User: What is the starting design, and how does it sit on its target?

The target, a DUF3710 domain-containing protein or possibly one domain of it: MLLTDASEPRALRLDIGAATAGAAPAVTVEAVDGDRSWTLTAPVLTVEEATELAAWLAGLAGDLTLGADEWAALTFTEPVLSLSGRRIPGGGVEVRVAVLGMRAPGAPPGDTTDVVVGLRLTDEDVRDAAVALAGEAARRS

The starting minibinder, 77 residues long: MDFLNEIREYLRRNGVSEDIIDKVIRIVEYYTSPLKNPGDKINFEFQLPGKILFIYVILEEDYDTGKLKFVVKIELR

Predicted complex (target, then binder):
């Protein structure tokens, strides 16, 4: 899936690789913030957790039960990837994504950093990302 | 009292590994640091091995000092 900020040069990409039987899939996360970028490839989500993330994103885009200005956080069994989100008054969604232990291009081995990216998204973009991720998760089940 | 230290001590008392505690604290800090107004709040649900960790954080005004403080509720099931 791809989450792209509506106005700023910020994005998060998350791709689910093939799973080995009985193992969590290799998940690739790419974050961009201006001219800076980072990557992590690790088993940070199960297929079931990827489905949960897709449902959570879809809920943010159309969820009438989440109060405006109320932050909802989503975390996983391996607490490396996490998200928080809220609906923006007047429409749209704000999502913050934290990824622990990412690497910049050309960084020495073991030179990692935690990355937090804040994204302002349209309801359509969040919904499209949720559908794309649900499709990836379904193809890996 | 530092609310992050309160979380850390609670998790230690409940036998959570230091590696998991460190990751939880880093995540909670990243998502609570942007909160600026009284009544700002966030909840967390960490799916730990064999347990679910609930953390509720709210930013409140401390009338004794005139400063803002974080108040936390923690439950491990």
């Amino acid at each position: 899936m791809l989450l792209t900020d509506a106005s700023e040069p910020r994005a998060l990409r998350l791709d689910i690789g093939a799973a080995t039987a009985g193992a969590a899939p290799a998940v690739t996360v790419e974050a961009v913030d201006g001219d800076r970028s980072w990557t992590l490839t690790a088993p940070v989500l199960t297929v079931e957790e990827a489905t949960e993330l897709a449902a959570w994103l879809a809920g943010l885009a159309g969820d009438l039960t989440l109060g405006a200005d109320e932050w909802a956080a989503l975390t996983f069994t391996e607490p490396v990837l996490s998200l928080s989100g809220r609906r923006i008054p007047g429409g749209g969604v704000e999502v913050r994504v934290a990824v622990l232990g990412m690497r910049a291009p050309g960084a020495p081995p073991g030179d990692t950093t935690d990355v937090v990216v804040g994204l302002r998204l349209t309801d359509e973009d969040v919904r499209d990302a949720a559908v794309a991720l649900a499709g990836e998760a379904a193809r890996r089940s | 009292m530092d609310f992050l230290n309160e979380i850390r001590e609670y998790l230690r008392r409940n036998g959570v590994s230091e590696d998991i505690i460190d990751k939880v604290i880093r995540i909670v800090e990243y998502y609570t640091s942007p909160l600026k107004n009284p009544g700002d709040k966030i909840n967390f649900e960490f799916q730990l091995p064999g347990k679910i960790l609930f953390i509720y954080v709210i930013l409140e005004e401390d009338y004794d000092t005139g400063k803002l403080k974080f108040v936390v509720k923690i439950e491990l099931r």

Advisor: It has no reliable placement on the target. All structures and binding effects here, however believable, are computed rather than measured. Each round edits the binder and compares the result with the parent sequence, the best design so far.

User: What does K67E do?

Advisor: It is predicted to be tolerated. The edit reverses a charge on the binder's third strand, but Glu67 finds no lasting contact with the target. The parent sequence stays.

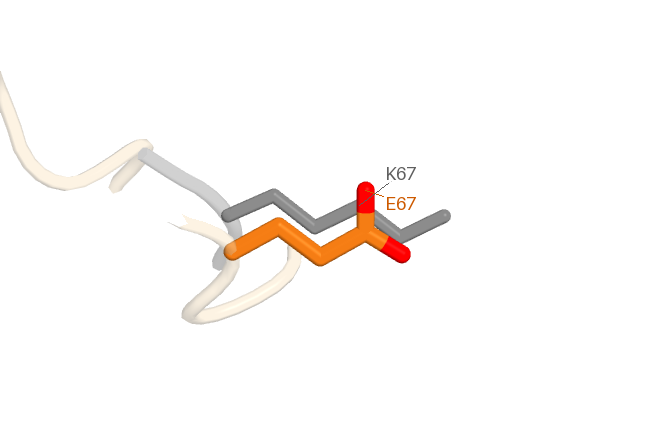
K67E, with the old side chain gray and the new one orange; target residues, blue in these close-ups, are too distant to be drawn. In every panel, a dashed line is a polar contact in that particular model; some don't hold up in repeat predictions, and the text doesn't count them.

User: And K23N, in the second helix?

Advisor: Predicted affinity decreases, so the edit is dropped. Asparagine is shorter, uncharged and less suited to helices than lysine, but neither version docks reliably, leaving the cause open.

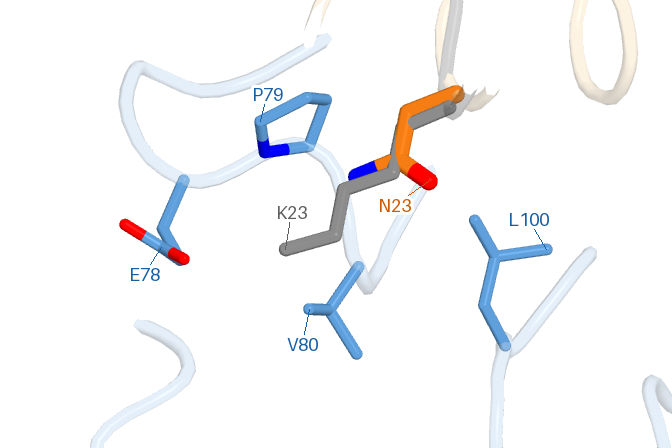
K23N with target residues Glu78, Pro79, Val80 and Leu100.

User: What about R26A/F44Y?

Advisor: The pair is predicted to be damaging and is discarded. It removes a long, positive side chain from the second helix and adds a hydroxyl to a ring on the first strand. The placement remains uncertain, and neither edit can be blamed alone.

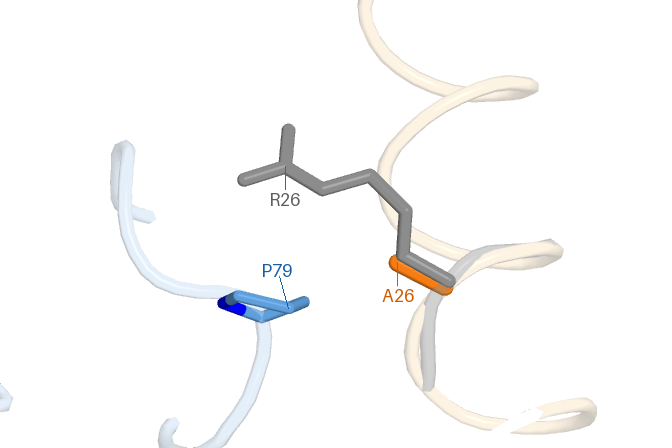
R26A with target Pro79, the old binder overlaid on the new pose.

User: How does K41F fare?

Advisor: Predicted affinity is about unchanged. Phe41, on the first strand, only grazes the target's Glu70 and Trp71, apparently too lightly to help. Lys41 is retained.

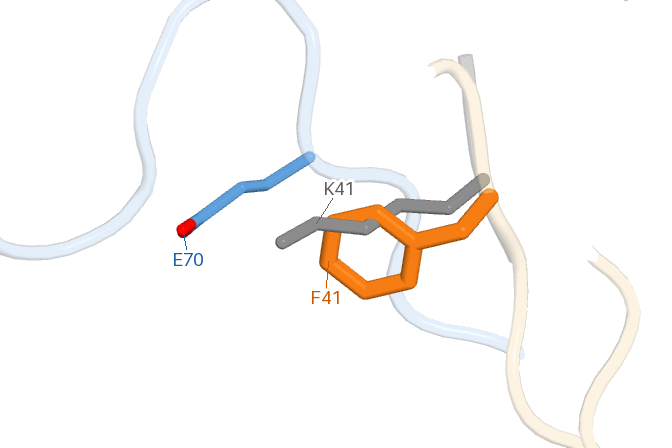
K41F with target Glu70.

User: What happens with Q47L?

Advisor: It is predicted to be tolerated, but is not adopted. Exchanging a polar amide for a hydrophobic side chain farther along the first strand leaves the binder's position unresolved.

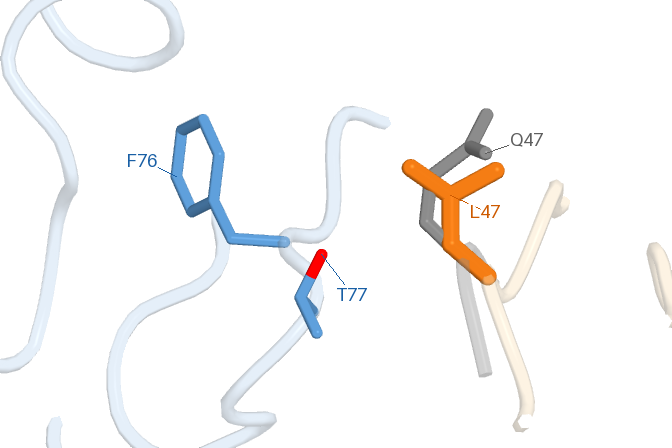
Q47L with target Phe76 and Thr77.

User: And I27T/E45M?

Advisor: This is a predicted loss, so both are set aside. The second helix gets a smaller, more polar residue while the first strand loses a negative charge. No dependable contacts separate their effects.

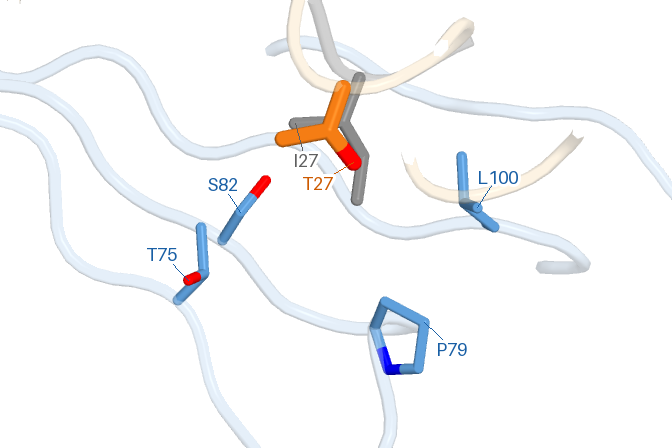
I27T with target Thr75, Pro79, Ser82 and Leu100.

User: What does R26H do?

Advisor: It is predicted to impair binding, and Arg26 stays. Histidine lacks arginine's reach and most of its charge, as did alanine in the earlier pair. Either property might matter, though no settled pose shows how.

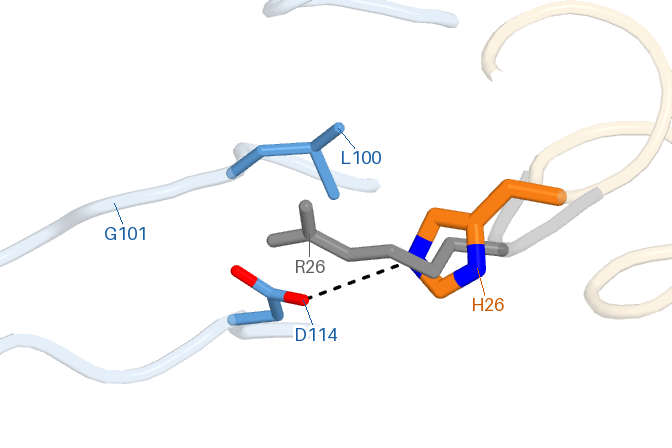
R26H with target Leu100, Gly101 and Asp114.

User: What about K23Y/Y31D?

Advisor: Predicted affinity decreases, and the pair is dropped. The second helix gains a ring at one position and trades a ring for a small acid at another. With the docking still uncertain, contacts cannot explain the result.

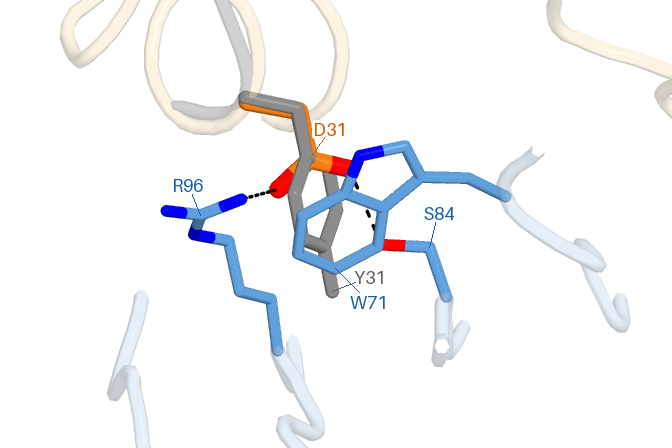
Y31D with target Trp71, Ser84 and Arg96, the old binder overlaid on the new pose.

User: How does I27W/F46T fare?

Advisor: It is predicted to be damaging and is not kept. Bulk is added to the second helix and removed from the first strand. Neither version settles on the target, so either edit could be responsible.

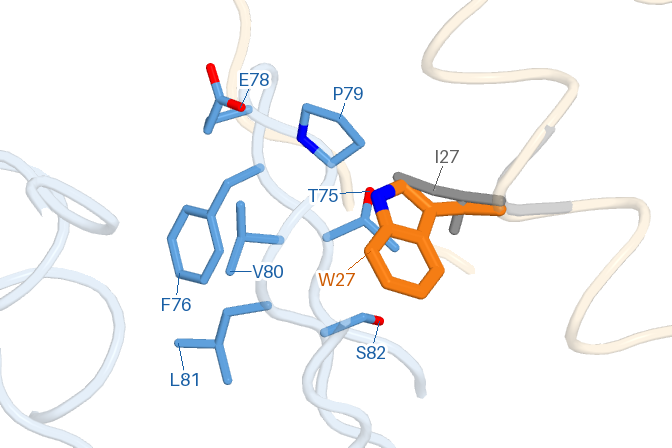
I27W with target Thr75, Phe76 and Glu78 through Ser82, the old binder overlaid on the new pose.

User: And Y31W?

Advisor: This edit is predicted to be tolerated. Tryptophan preserves an aromatic surface on the second helix, but brings no clearer placement, so Tyr31 remains.

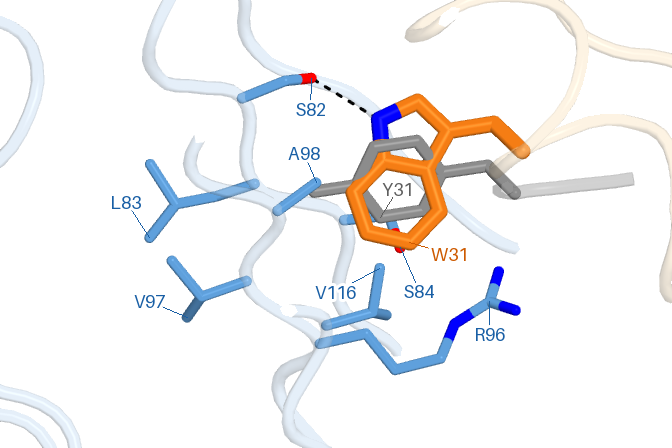
Y31W with target Ser82 through Ser84, Arg96 through Ala98, and Val116.

User: What does I42V do?

Advisor: Predicted binding hardly changes. Valine is one carbon smaller and similarly suited to the first strand. The pose stays undefined and the parent sequence stands.

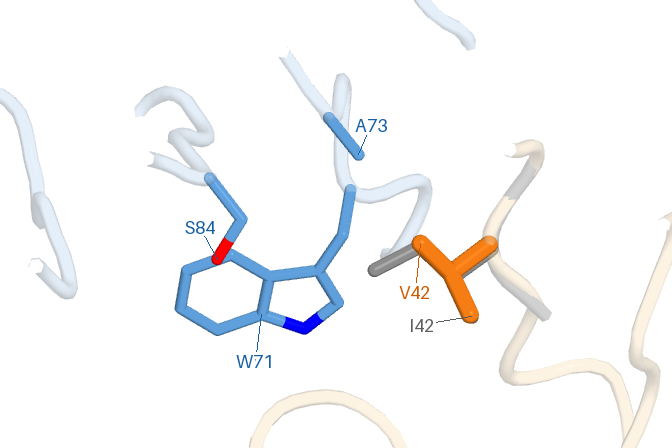
I42V with target Trp71, Ala73 and Ser84.

User: What happens with Q47K?

Advisor: Predicted affinity increases. Where the Gln47 design had no reliable placement, Lys47 forms a salt bridge with Glu52 in a target helix. Leucine made no difference here, which suggests that the positive charge helps locate the binder's first strand. Q47K enters the parent sequence.

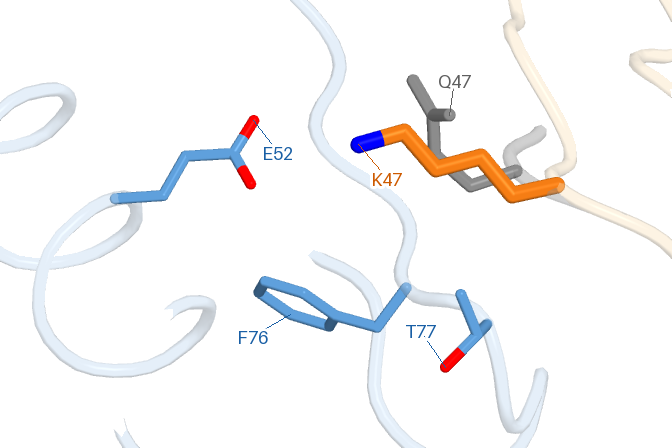
Q47K with target Glu52, Phe76 and Thr77.

User: And F44K?

Advisor: It is predicted to impair binding and is discarded. Phe44 only brushes the target's Ala73, yet with lysine the defined pose disappears. The ring may support the binder's fold or suit this uncharged patch. The earlier pair containing Tyr44 was also a predicted loss, so even a similar ring is not a proven substitute.

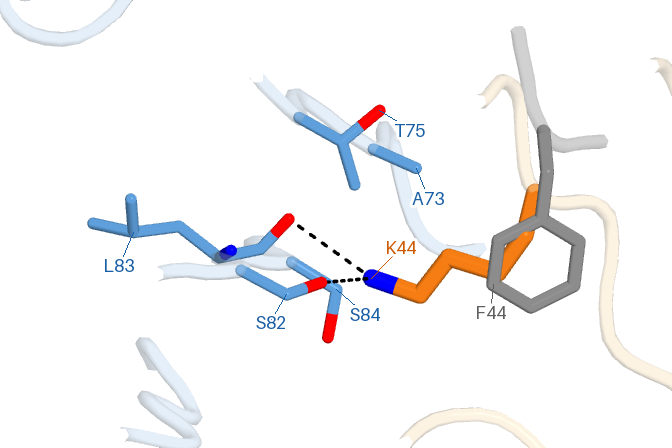
F44K with target Ala73, Thr75 and Ser82 through Ser84.

User: How does F46E fare?

Advisor: It is predicted to be advantageous and joins the parent sequence. On the first strand, Phe46 rests against the target's Thr75. Glu46 keeps that packing and adds a hydrogen bond, plausibly because a carboxylate suits threonine's hydroxyl.

Other contacts shift too. The binder's Ile20 and Val24 now meet the target's Pro79, while its Pro34 leaves the target's Arg96. Binder Asp19 also approaches target Glu78, a like-charge pairing. The new hydrogen bond may therefore be only part of the explanation.

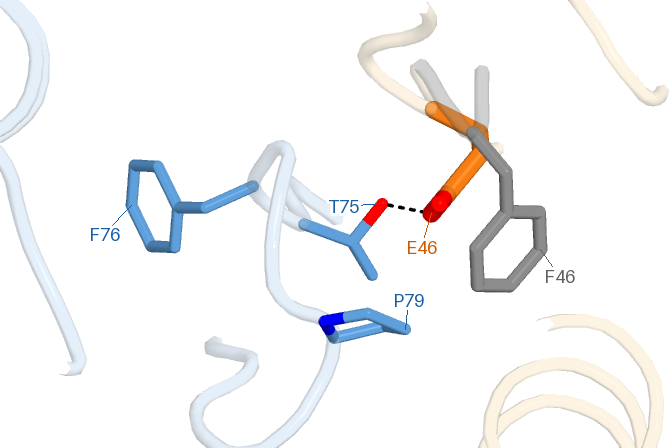
F46E with target Thr75, Phe76 and Pro79.

User: What about Y56T?

Advisor: This is a predicted gain and is carried forward. Neither Tyr56 nor Thr56, on the second strand, keeps any contact with the target, so the interface does not explain it. Threonine favors strands and might steady the binder itself.

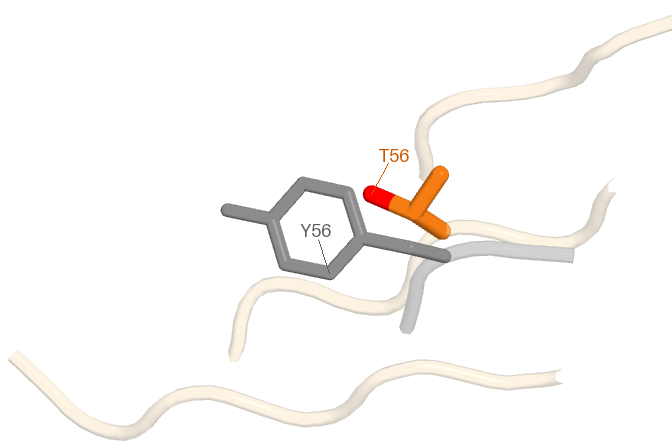
Y56T, with no target residue near enough to be drawn.

User: What does S33E/E45I do?

Advisor: The pair is predicted to improve binding, and both edits are kept. Position 33, in the second helix, has no steady target contact before or after. Ile45 preserves Glu45's backbone hydrogen bonds to the target's Ala73 and Thr75, and adds packing against its Leu74. A branched hydrophobic residue suits both a strand and a leucine neighbor.

Binder Lys47 also gains a backbone hydrogen bond to target Thr75. Meanwhile, the binder's Ile20 and Val24 lose their packing on the target's Pro79, and its Arg26 no longer packs on the target's Leu100. Ile45 offers the more visible explanation, but neither edit is tested alone, and Met45 was part of a pair with a predicted loss.

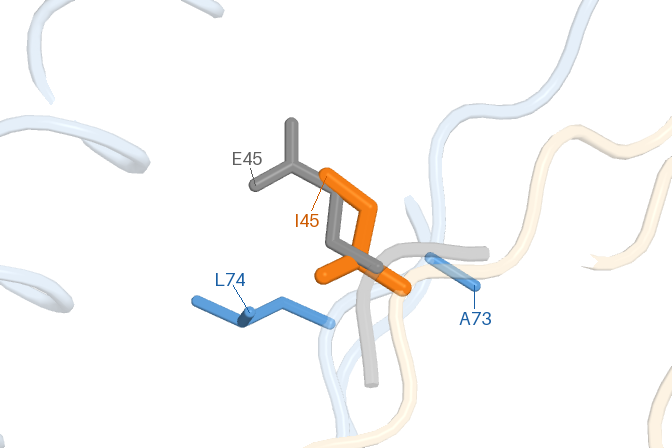
E45I with target Ala73 and Leu74.

User: Which design is best overall?

Advisor: The one carrying S33E/E45I/F46E/Q47K/Y56T. It shows a large predicted gain over the start and has a confidently modelled interface.

Its sequence: MDFLNEIREYLRRNGVSEDIIDKVIRIVEYYTEPLKNPGDKINFIEKLPGKILFITVILEEDYDTGKLKFVVKIELR

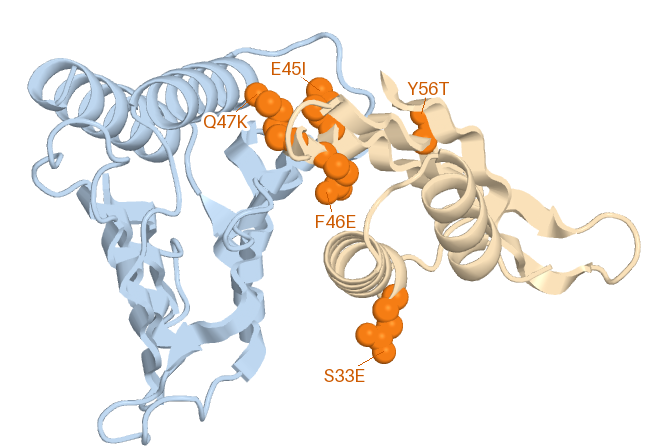
The whole final complex, with the target pale blue, the binder pale orange and side chains that differ from the start as orange spheres.

User: So what does this target want from a binder?

Advisor: The predictions favor a strand that pairs with the target's own, with a helix packed alongside. Binder Lys41, Asn43, Ile45 and Lys47 make backbone hydrogen bonds along the target from Asp69 to Thr77.

On that strand, the favored side chains are a positive one at 47 for target Glu52, a hydrogen-bond acceptor at 46 for Thr75 and, less certainly, a branched hydrophobic one at 45 for Leu74. Hydrophobic Ile42, Phe44 and Leu48 rest on the target's Trp71, Ala73 and Thr77, respectively. Binder Lys41 forms a salt bridge with target Glu70, though phenylalanine was tolerated there before the pose settled.

On the helix, the model favors long side chains at 23 and 26. Lys23 and the hydrophobic Ile27 cover the target's Val80 and Leu100, while Arg26 pairs its positive charge with the target's Asp114. Binder Tyr30 hydrogen-bonds to that same aspartate and packs on target Val116. Tyr31 lies against the target's Ala73, Ser82 through Ser84, Arg96 and Ala98, adding hydrogen bonds. Both positions appear suited to aromatic rings that can hydrogen-bond.

The predictions argue against lysine at 44, asparagine at 23 and histidine at 26, although the latter two were judged without a reliable pose. Acids facing the target's acids also deserve caution: binder Asp40 still lies near target Asp69, a possible repulsion that no round tests.